# Designing a minibinder against a Planctomycetaceae STAS domain

A tryptophan, with a phenylalanine one helical turn away, distinguished the binding site on this STAS domain protein from Planctomycetaceae. Around them lay aliphatic, polar and charged side chains, mostly on helices, and a histidine on a loop.

Target sequence: MPVAPQITNLDQATVVALGPDYKNITEEIVGSASNVLMTAAANEQPNLVLDFADIEFFGSSFIEVLFRVWKRLQQRGGRFALANVSTYCHEVLKTTHLDSIWPVCATVDDAARVLKTPV

Starting design, a helical minibinder of 73 residues: MSEKEELRAEARAVFDEGRREGVSSEELVRRIQRILFKEMSESDEMVKIIFAVYKEFVEEIDAMEKAAKAAAQ

The two are predicted to dock like this:
Amino acid sequence: MPVAPQITNLDQATVVALGPDYKNITEEIVGSASNVLMTAAANEQPNLVLDFADIEFFGSSFIEVLFRVWKRLQQRGGRFALANVSTYCHEVLKTTHLDSIWPVCATVDDAARVLKTPV
Amino acid sequence: MSEKEELRAEARAVFDEGRREGVSSEELVRRIQRILFKEMSESDEMVKIIFAVYKEFVEEIDAMEKAAKAAAQ
Repeated sequence: MPVAPQITNLDQATVVALGPDYKNITEEIVGSASNVLMTAAANEQPNLVLDFADIEFFGSSFIEVLFRVWKRLQQRGGRFALANVSTYCHEVLKTTHLDSIWPVCATVDDAARVLKTPV
Repeated sequence: MSEKEELRAEARAVFDEGRREGVSSEELVRRIQRILFKEMSESDEMVKIIFAVYKEFVEEIDAMEKAAKAAAQ
């Protein structure tokens, strides 16, 4: 049975887990990942955490998606954080220096906590 | 001038000022982020343009950092 992406509501953030079908976010599936994330970004709760636990690889198209999601959240007064980011994926984010803007936390709970604190 | 060229020129001015001040690469990136990411646009096209310009400057800053480290070896 395939595992659909999960959108979970916490008090301080919407949490998105794309699931094992998104282990490698290639050009073929980046559009569906974008659709899931943009749907979650429209949630009543404007803060969003992307859980990277199942994500092992992504390309520059996905970074552009994350940037778009972030801008959409900002327009609604919300913030964007990443959780469970592997060392490899974190190094990819460092290439664009976006890890200095988006909190990268060890766990979803830590990310949600960070988003609760005003910047 | 196109919107992309205007953004590039604005970021270039910030970059050149930071270089004259002798600020770190990390501070240059932060200043580029501040000037380019201040716009709150829903347009997919504008978001792509902003990110494309941002990548140009990040790549330039990273190349300068690598060259400086190589020269110091």

All structures were predicted by computer, and all outcomes were calculated from their interfaces rather than measured. In each round, a script made replacements in the best binder so far, the incumbent. The headings name binder residues.

## Aspartate in place of Lys38, glutamine in place of Phe51

These replacements lowered predicted affinity relative to the starting design. The binder's Phe51 had packed against the target's Ile63, Glu64 and Phe67, whereas glutamine lost Glu64 and offered the others a less hydrophobic surface. That probably mattered more than Asp38, which only grazed the target's Lys71.

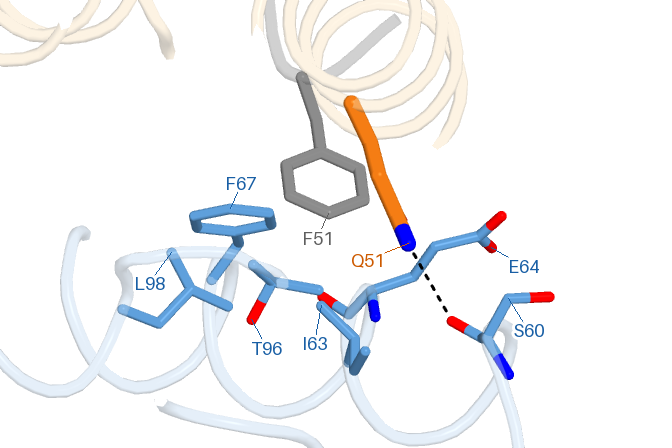
Glutamine in place of Phe51 near target Ile63, Glu64 and Phe67, with the old side chain gray, the new one orange and target residues blue. The close-ups each come from a single predicted structure, whose polar contacts are dashed; the description keeps to bonds found in a majority of the models.

## Phenylalanine in place of Ile50, aspartate in place of Phe51

According to the structural model, this pair weakened binding. Asp51 retained contact with the target's Phe67 but lost Ile63 and brought a negative charge close to Glu64, suggesting repulsion. The binder's new Phe50 made no steady contact to compensate.

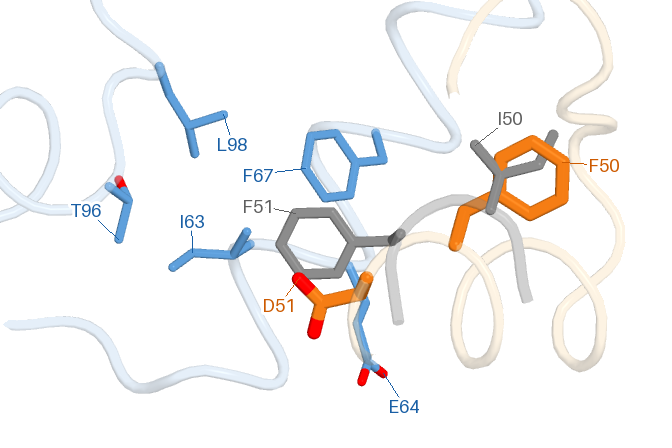
Phenylalanine in place of Ile50 and aspartate in place of Phe51, with target Ile63, Glu64 and Phe67.

## Glutamine in place of Val29, leucine in place of Phe37, glutamate in place of Asp44

This mutant was expected to bind far less avidly than the incumbent, and could not be placed reliably. Originally, Val29 had touched the target's His97, Phe37 had lain against Phe67, Trp70, Leu98 and Ile101, and Asp44 had formed a salt bridge with Arg68. With all three altered, no single cause could be identified.

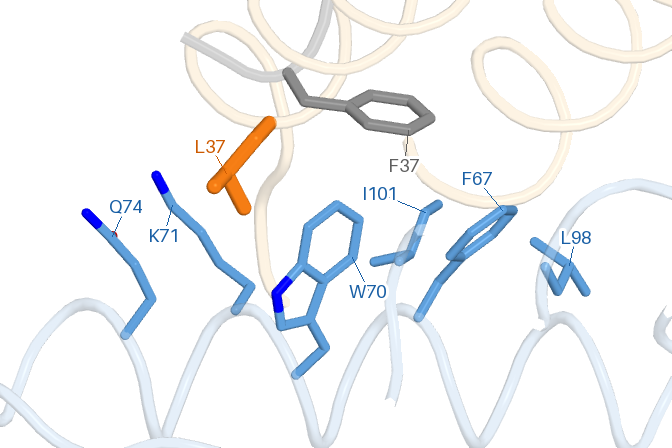
Leucine in place of Phe37, with target Phe67, Trp70, Leu98 and Ile101.

## Valine in place of Phe37, leucine in place of Tyr54, tryptophan in place of Asp62

Scoring suggested much poorer binding, with no dependable pose. Tyr54 had hydrogen-bonded to the backbone of the target's Thr96, and Asp62 to its His97. Leucine has no hydroxyl, tryptophan is far bulkier than aspartate, and valine lacks the reach of Phe37, so each may have contributed.

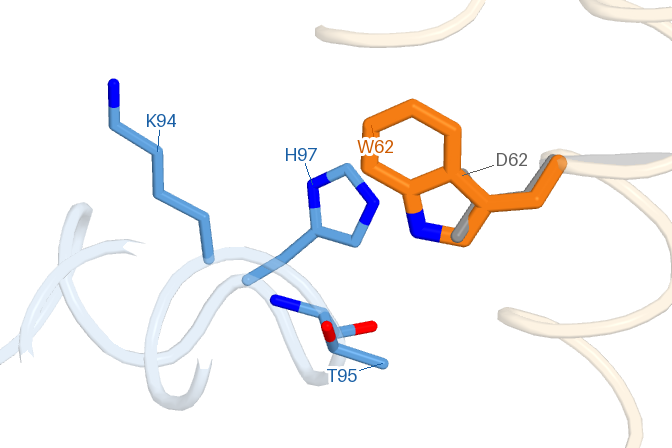
Tryptophan in place of Asp62, laid onto the earlier pose beside target Lys94, Thr95 and His97.

## Threonine in place of Phe37, histidine in place of Ser41

Predicted affinity fell sharply, and the arrangement of the complex was uncertain. The binder's loop residue Ser41 had only brushed the target's Lys71 and Gln75. The likelier cause was small, polar threonine facing the hydrophobic patch around the target's Trp70.

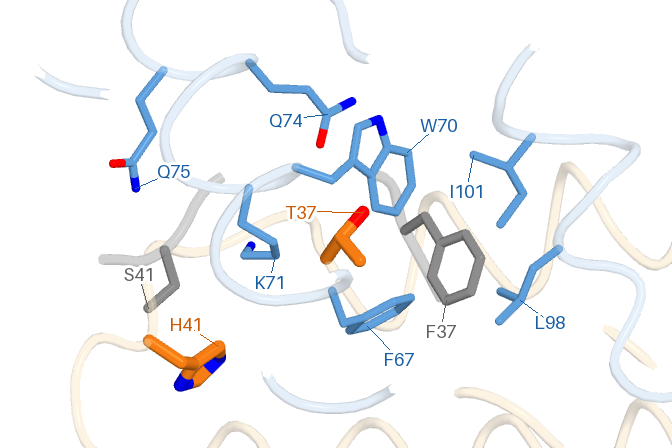
Threonine in place of Phe37 and histidine in place of Ser41, with target Trp70, Lys71 and Gln75.

## Aspartate in place of Glu42, asparagine in place of Asp44, tyrosine in place of Phe51, phenylalanine in place of Tyr54

In the model, these replacements greatly reduced binding and left no trustworthy pose. Although chemically conservative, they removed the charge paired with the target's Arg68 and the hydroxyl suited to bonding with its Thr96, while adding a hydroxyl near Ile63. Their effects could not be separated.

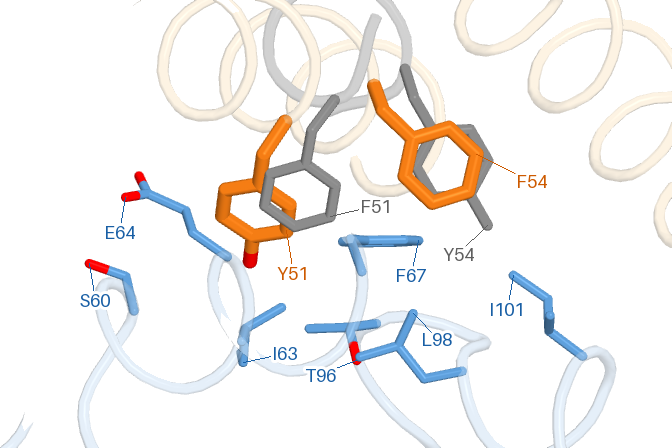
Tyrosine in place of Phe51 and phenylalanine in place of Tyr54, with target Ile63, Phe67, Thr96 and Leu98.

## Serine in place of Ala11, aspartate in place of Glu42, proline in place of Asp44, arginine in place of Ala68

This mutant was predicted to bind about as well as the incumbent. Pro44 still packed on the target's Arg68 but surrendered the salt bridge. New bridges, from binder Asp42 to target Arg72 and from binder Lys48 to target Glu64, may have balanced that loss. Binder positions 11 and 68 stayed out of contact, and the starting design was retained.

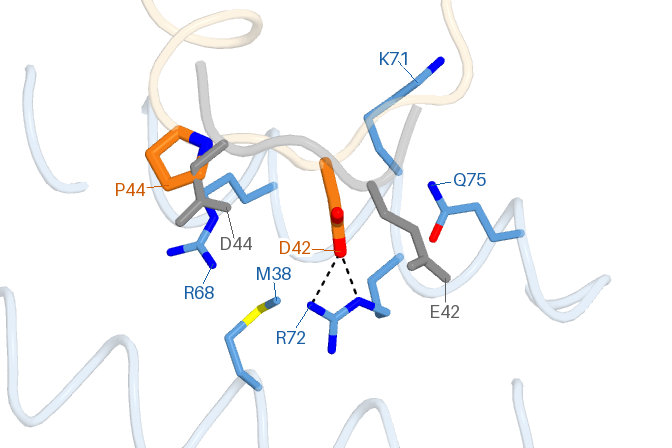
Aspartate in place of Glu42 and proline in place of Asp44, with target Arg68, Lys71 and Arg72.

## Glutamine in place of Asp44, lysine in place of Phe51, lysine in place of Tyr54, leucine in place of Val58

The calculation pointed to far weaker binding and gave no convincing placement. Flexible, charged lysines replaced rings that had covered the target's Ile63, Phe67 and Leu98, plausibly a poor match for those nonpolar groups. The acid facing its Arg68 and the valine beside its Thr96 also disappeared.

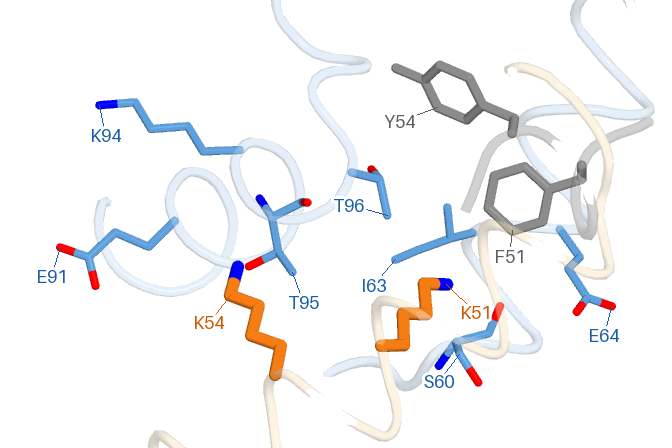
Lysines in place of Phe51 and Tyr54, laid onto the earlier pose near target Ile63, Glu64 and Thr96.

## Methionine in place of Phe37, glutamate in place of Lys55

Computed affinity decreased relative to the incumbent. Met37 reached only the target's Trp70, abandoning Phe67, Leu98 and Ile101, so the flexible chain apparently covered the patch less well than a ring. Glu55 lost only a marginal contact with the target's Ser60.

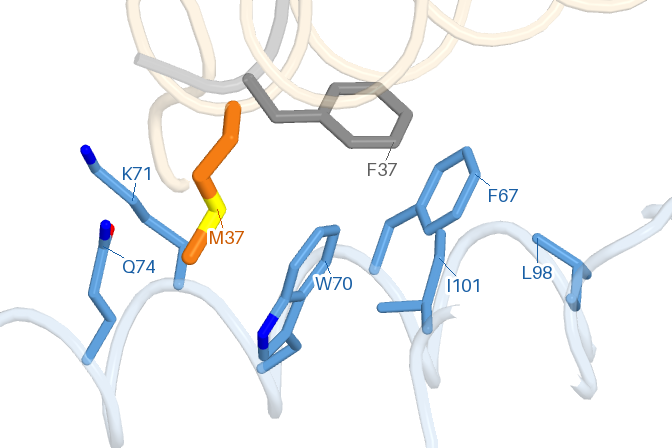
Methionine in place of Phe37, with target Phe67, Trp70, Leu98 and Ile101.

## Aspartate in place of Glu42, tyrosine in place of Val47

According to the model, this pair increased binding, and the variant became the incumbent. Tyr47 gave up valine's contact with the target's Phe67 but still packed on Arg68 and Lys71 and added a hydrogen bond to Gln75. That bond offered a possible explanation, since Asp42, like the glutamate before it, scarcely met the target.

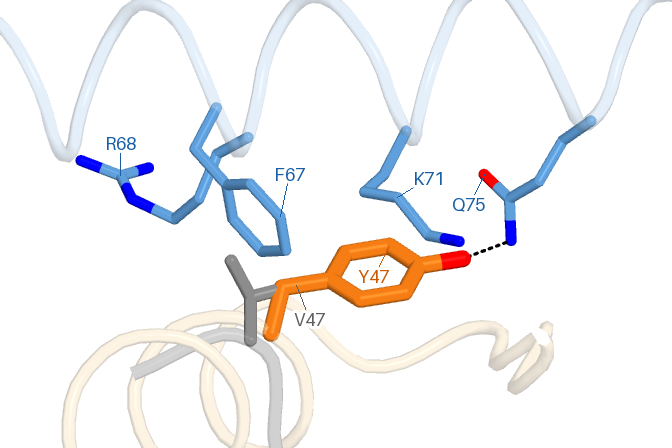
Tyrosine in place of Val47, with target Phe67, Arg68, Lys71 and Gln75.

## Leucine in place of Phe37, arginine in place of Lys48, methionine in place of Phe51

This mutant was expected to bind much less avidly than the new incumbent, and its position was unresolved. Both rings that had packed on the target's Phe67 were removed together, perhaps more than the interface could absorb. Lys48, which had rested against the target's Arg68, changed too.

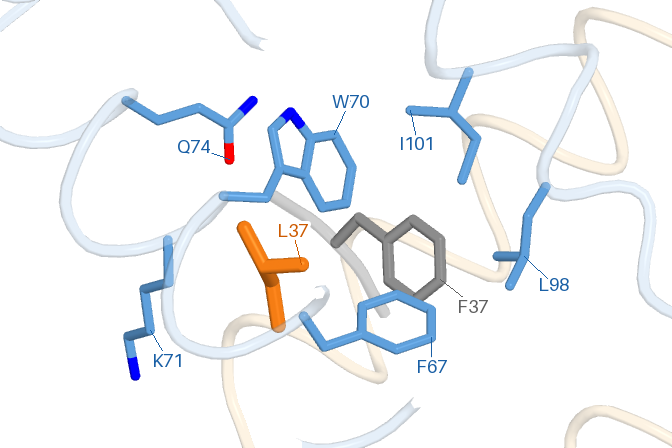
Leucine in place of Phe37, with target Phe67, Trp70 and Lys71.

## Asparagine in place of Gln33, isoleucine in place of Phe37

Scoring indicated far poorer binding, and the binder shifted on the target. The shorter Asn33 lost glutamine's hydrogen bond to the backbone of the target's His97. Ile37 kept Trp70 but left Phe67, Leu98 and Ile101 for Lys71 and Gln74. The binder's second helix thus seemed to have slipped from its seat.

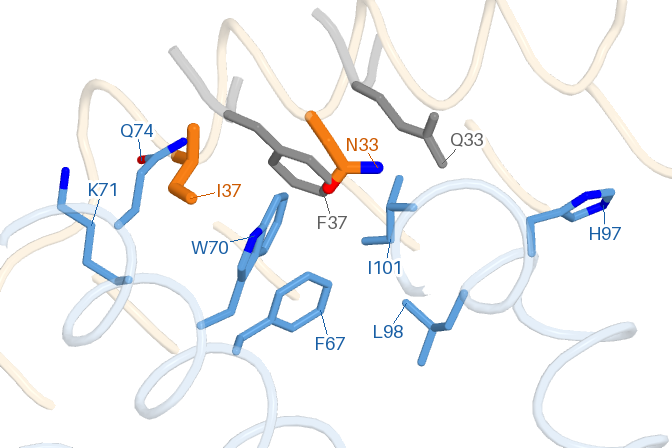
Asparagine in place of Gln33 and isoleucine in place of Phe37, with target Trp70, Lys71, His97 and Ile101.

## Valine in place of Tyr47, histidine in place of Phe51, asparagine in place of Asp62

Predicted affinity rose, and this variant became the incumbent, retaining Asp42. His51 preserved the ring's packing on the target's Ile63, Glu64 and Phe67, reached Ser60 and hydrogen-bonded to Glu64, a fitting combination for a partly polar surface. Asn62 kept the bond to the target's His97 and added one to the Thr95 backbone, which an amide can donate and a carboxylate cannot. Restored Val47 traded the bond to the target's Gln75 for packing on Glu64 and Phe67. No replacement could be credited alone.

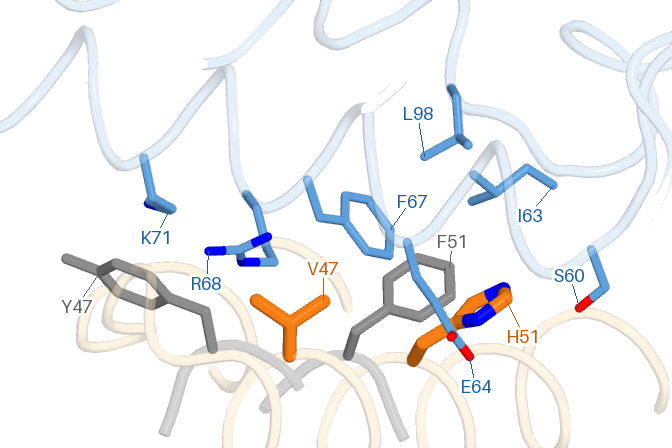
Valine in place of Tyr47 and histidine in place of Phe51, with target Ser60, Ile63, Glu64 and Phe67.

## Lysine in place of Asp42, glycine in place of Tyr54, serine in place of Lys55, histidine in place of Asn62

Modelled binding dropped steeply, without a credible pose. In the incumbent, Asp42 formed a salt bridge with the target's Arg72, which lysine would be expected to repel. Glycine removed the side chain spanning the target's Thr96 and Leu98 and may have loosened the binder's helix. Asn62's hydrogen bonds were also put at risk, whereas Lys55 had contributed little contact.

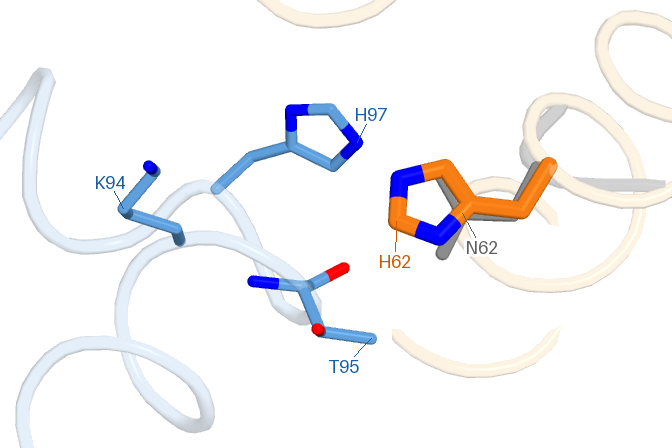
Histidine in place of Asn62, laid onto the earlier pose beside target Lys94, Thr95 and His97.

## Leucine in place of Phe15, glycine in place of Lys38, proline in place of Asp44, isoleucine in place of Val58

This mutant was predicted to bind more avidly than the incumbent and succeeded it. Pro44 packed on the target's Arg68, which aspartate by then only skimmed, and proline often suits the start of a helix. Ile58 offered a larger side chain to the same target residues, Thr96 and His97, while the binder's Phe37 regained contact with Leu98. Leu15 and Gly38 made no steady contact. Closer packing was a plausible, though unisolated, cause.

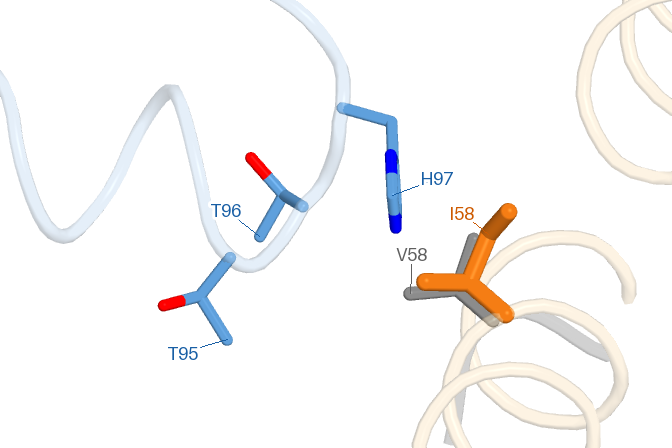
Isoleucine in place of Val58, with target Thr95, Thr96 and His97.

## Leucine in place of Gln33, asparagine in place of Lys48, phenylalanine in place of His51

Scoring suggested markedly poorer binding. Leu33 forfeited hydrogen bonds to the target's Ser100 and His97 backbone, Asn48 lost the salt bridge to its Glu64, and Phe51 packed as histidine had but without bonding to Glu64. New hydrophobic contacts with the target's Phe67 apparently could not replace these polar interactions.

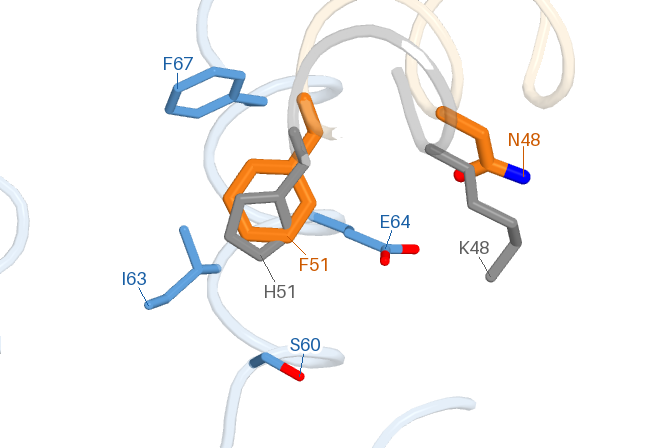
Asparagine in place of Lys48 and phenylalanine in place of His51, with target Ile63, Glu64 and Phe67.

## Isoleucine in place of Phe37, proline in place of Asn62

Computed affinity fell far below the incumbent's. Ile37 touched the target's Phe67 and Trp70 but missed Leu98 and Ile101. Pro62 lost the hydrogen bonds to the target's Thr95 and His97 and, lacking a backbone NH, may also have strained the binder's helix.

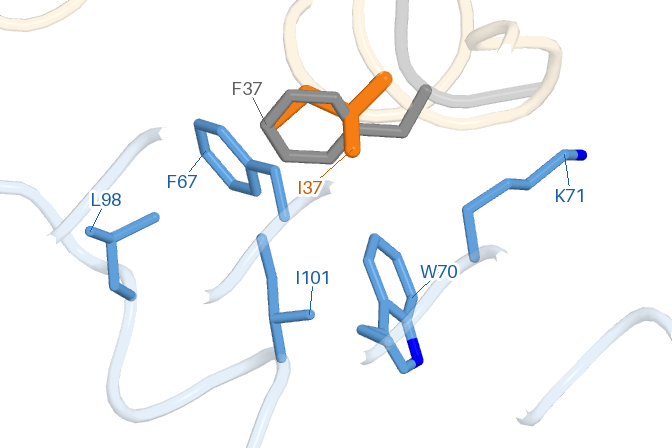
Isoleucine in place of Phe37, with target Phe67, Trp70, Leu98 and Ile101.

## Glutamate in place of Asp16, leucine in place of Phe37

The model indicated essentially unchanged binding, and the incumbent was kept. Glu16 lay outside the interface. Leu37 held the target's Phe67, Trp70 and a backbone hydrogen bond to Lys71, but lost Leu98 and Ile101. The contacts did not explain this tolerance. Leucine's earlier poor outcomes may have depended on the accompanying replacements or the different incumbents.

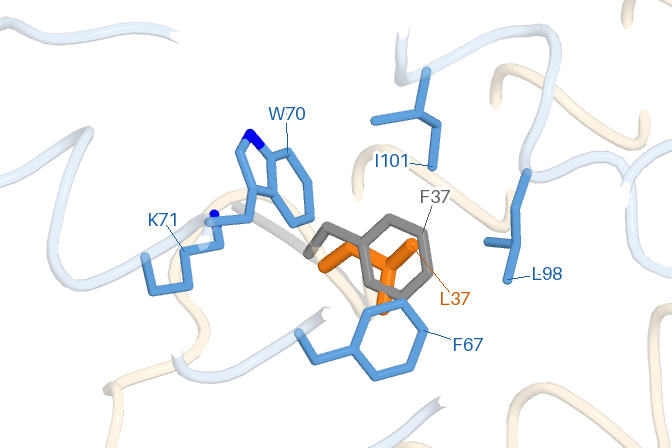
Leucine in place of Phe37, with target Phe67, Trp70, Lys71, Leu98 and Ile101.

## The resulting design

The best design emerged from the fifteenth round and carried Leu15, Gly38, Asp42, Pro44, His51, Ile58 and Asn62. Its interface was confidently modelled, and its predicted binding far exceeded that of the start.

Final sequence: MSEKEELRAEARAVLDEGRREGVSSEELVRRIQRILFGEMSDSPEMVKIIHAVYKEFIEEINAMEKAAKAAAQ

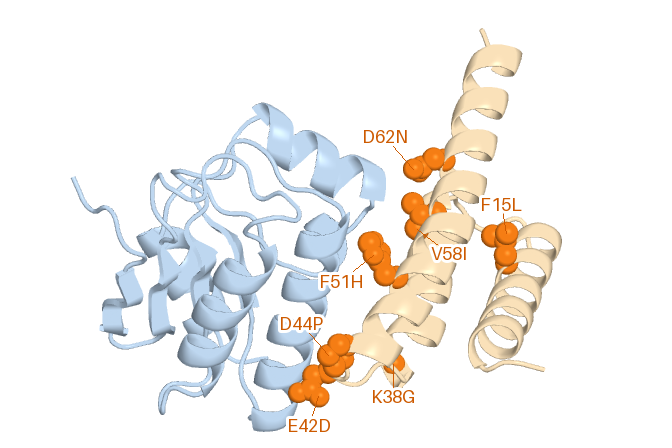
The final complex, with the target pale blue, the binder pale orange and side chains that differ from the start as orange spheres.

## What the target wants from a binder

The predictions favored a hydrophobic center on the target's Phe67 and Trp70, supplied by binder Phe37, Met40 and Val47. Phenylalanine at position 37 covered that patch most fully, and leucine was tolerated only in the most developed design. At binder position 51 they favored histidine, a ring that could both pack and bond to the target's Glu64, supported by binder Lys48.

Along the target's stretch from Thr95 to Ile101, they favored hydrogen bonding from binder Gln33, Tyr54 and Asn62, largely to backbone atoms, with aliphatic packing from Val29 and Ile58. Binder Asp42 and Pro44 suited the target's Arg72 and Arg68, respectively.

Since replacements always came in groups, the warnings remained inferences. The predictions disfavored small or beta-branched residues at binder position 37, charged or ringless ones at 51, a positive charge at 42, proline at 62, and loss of the hydrogen-bonding side chains at 33 and 54.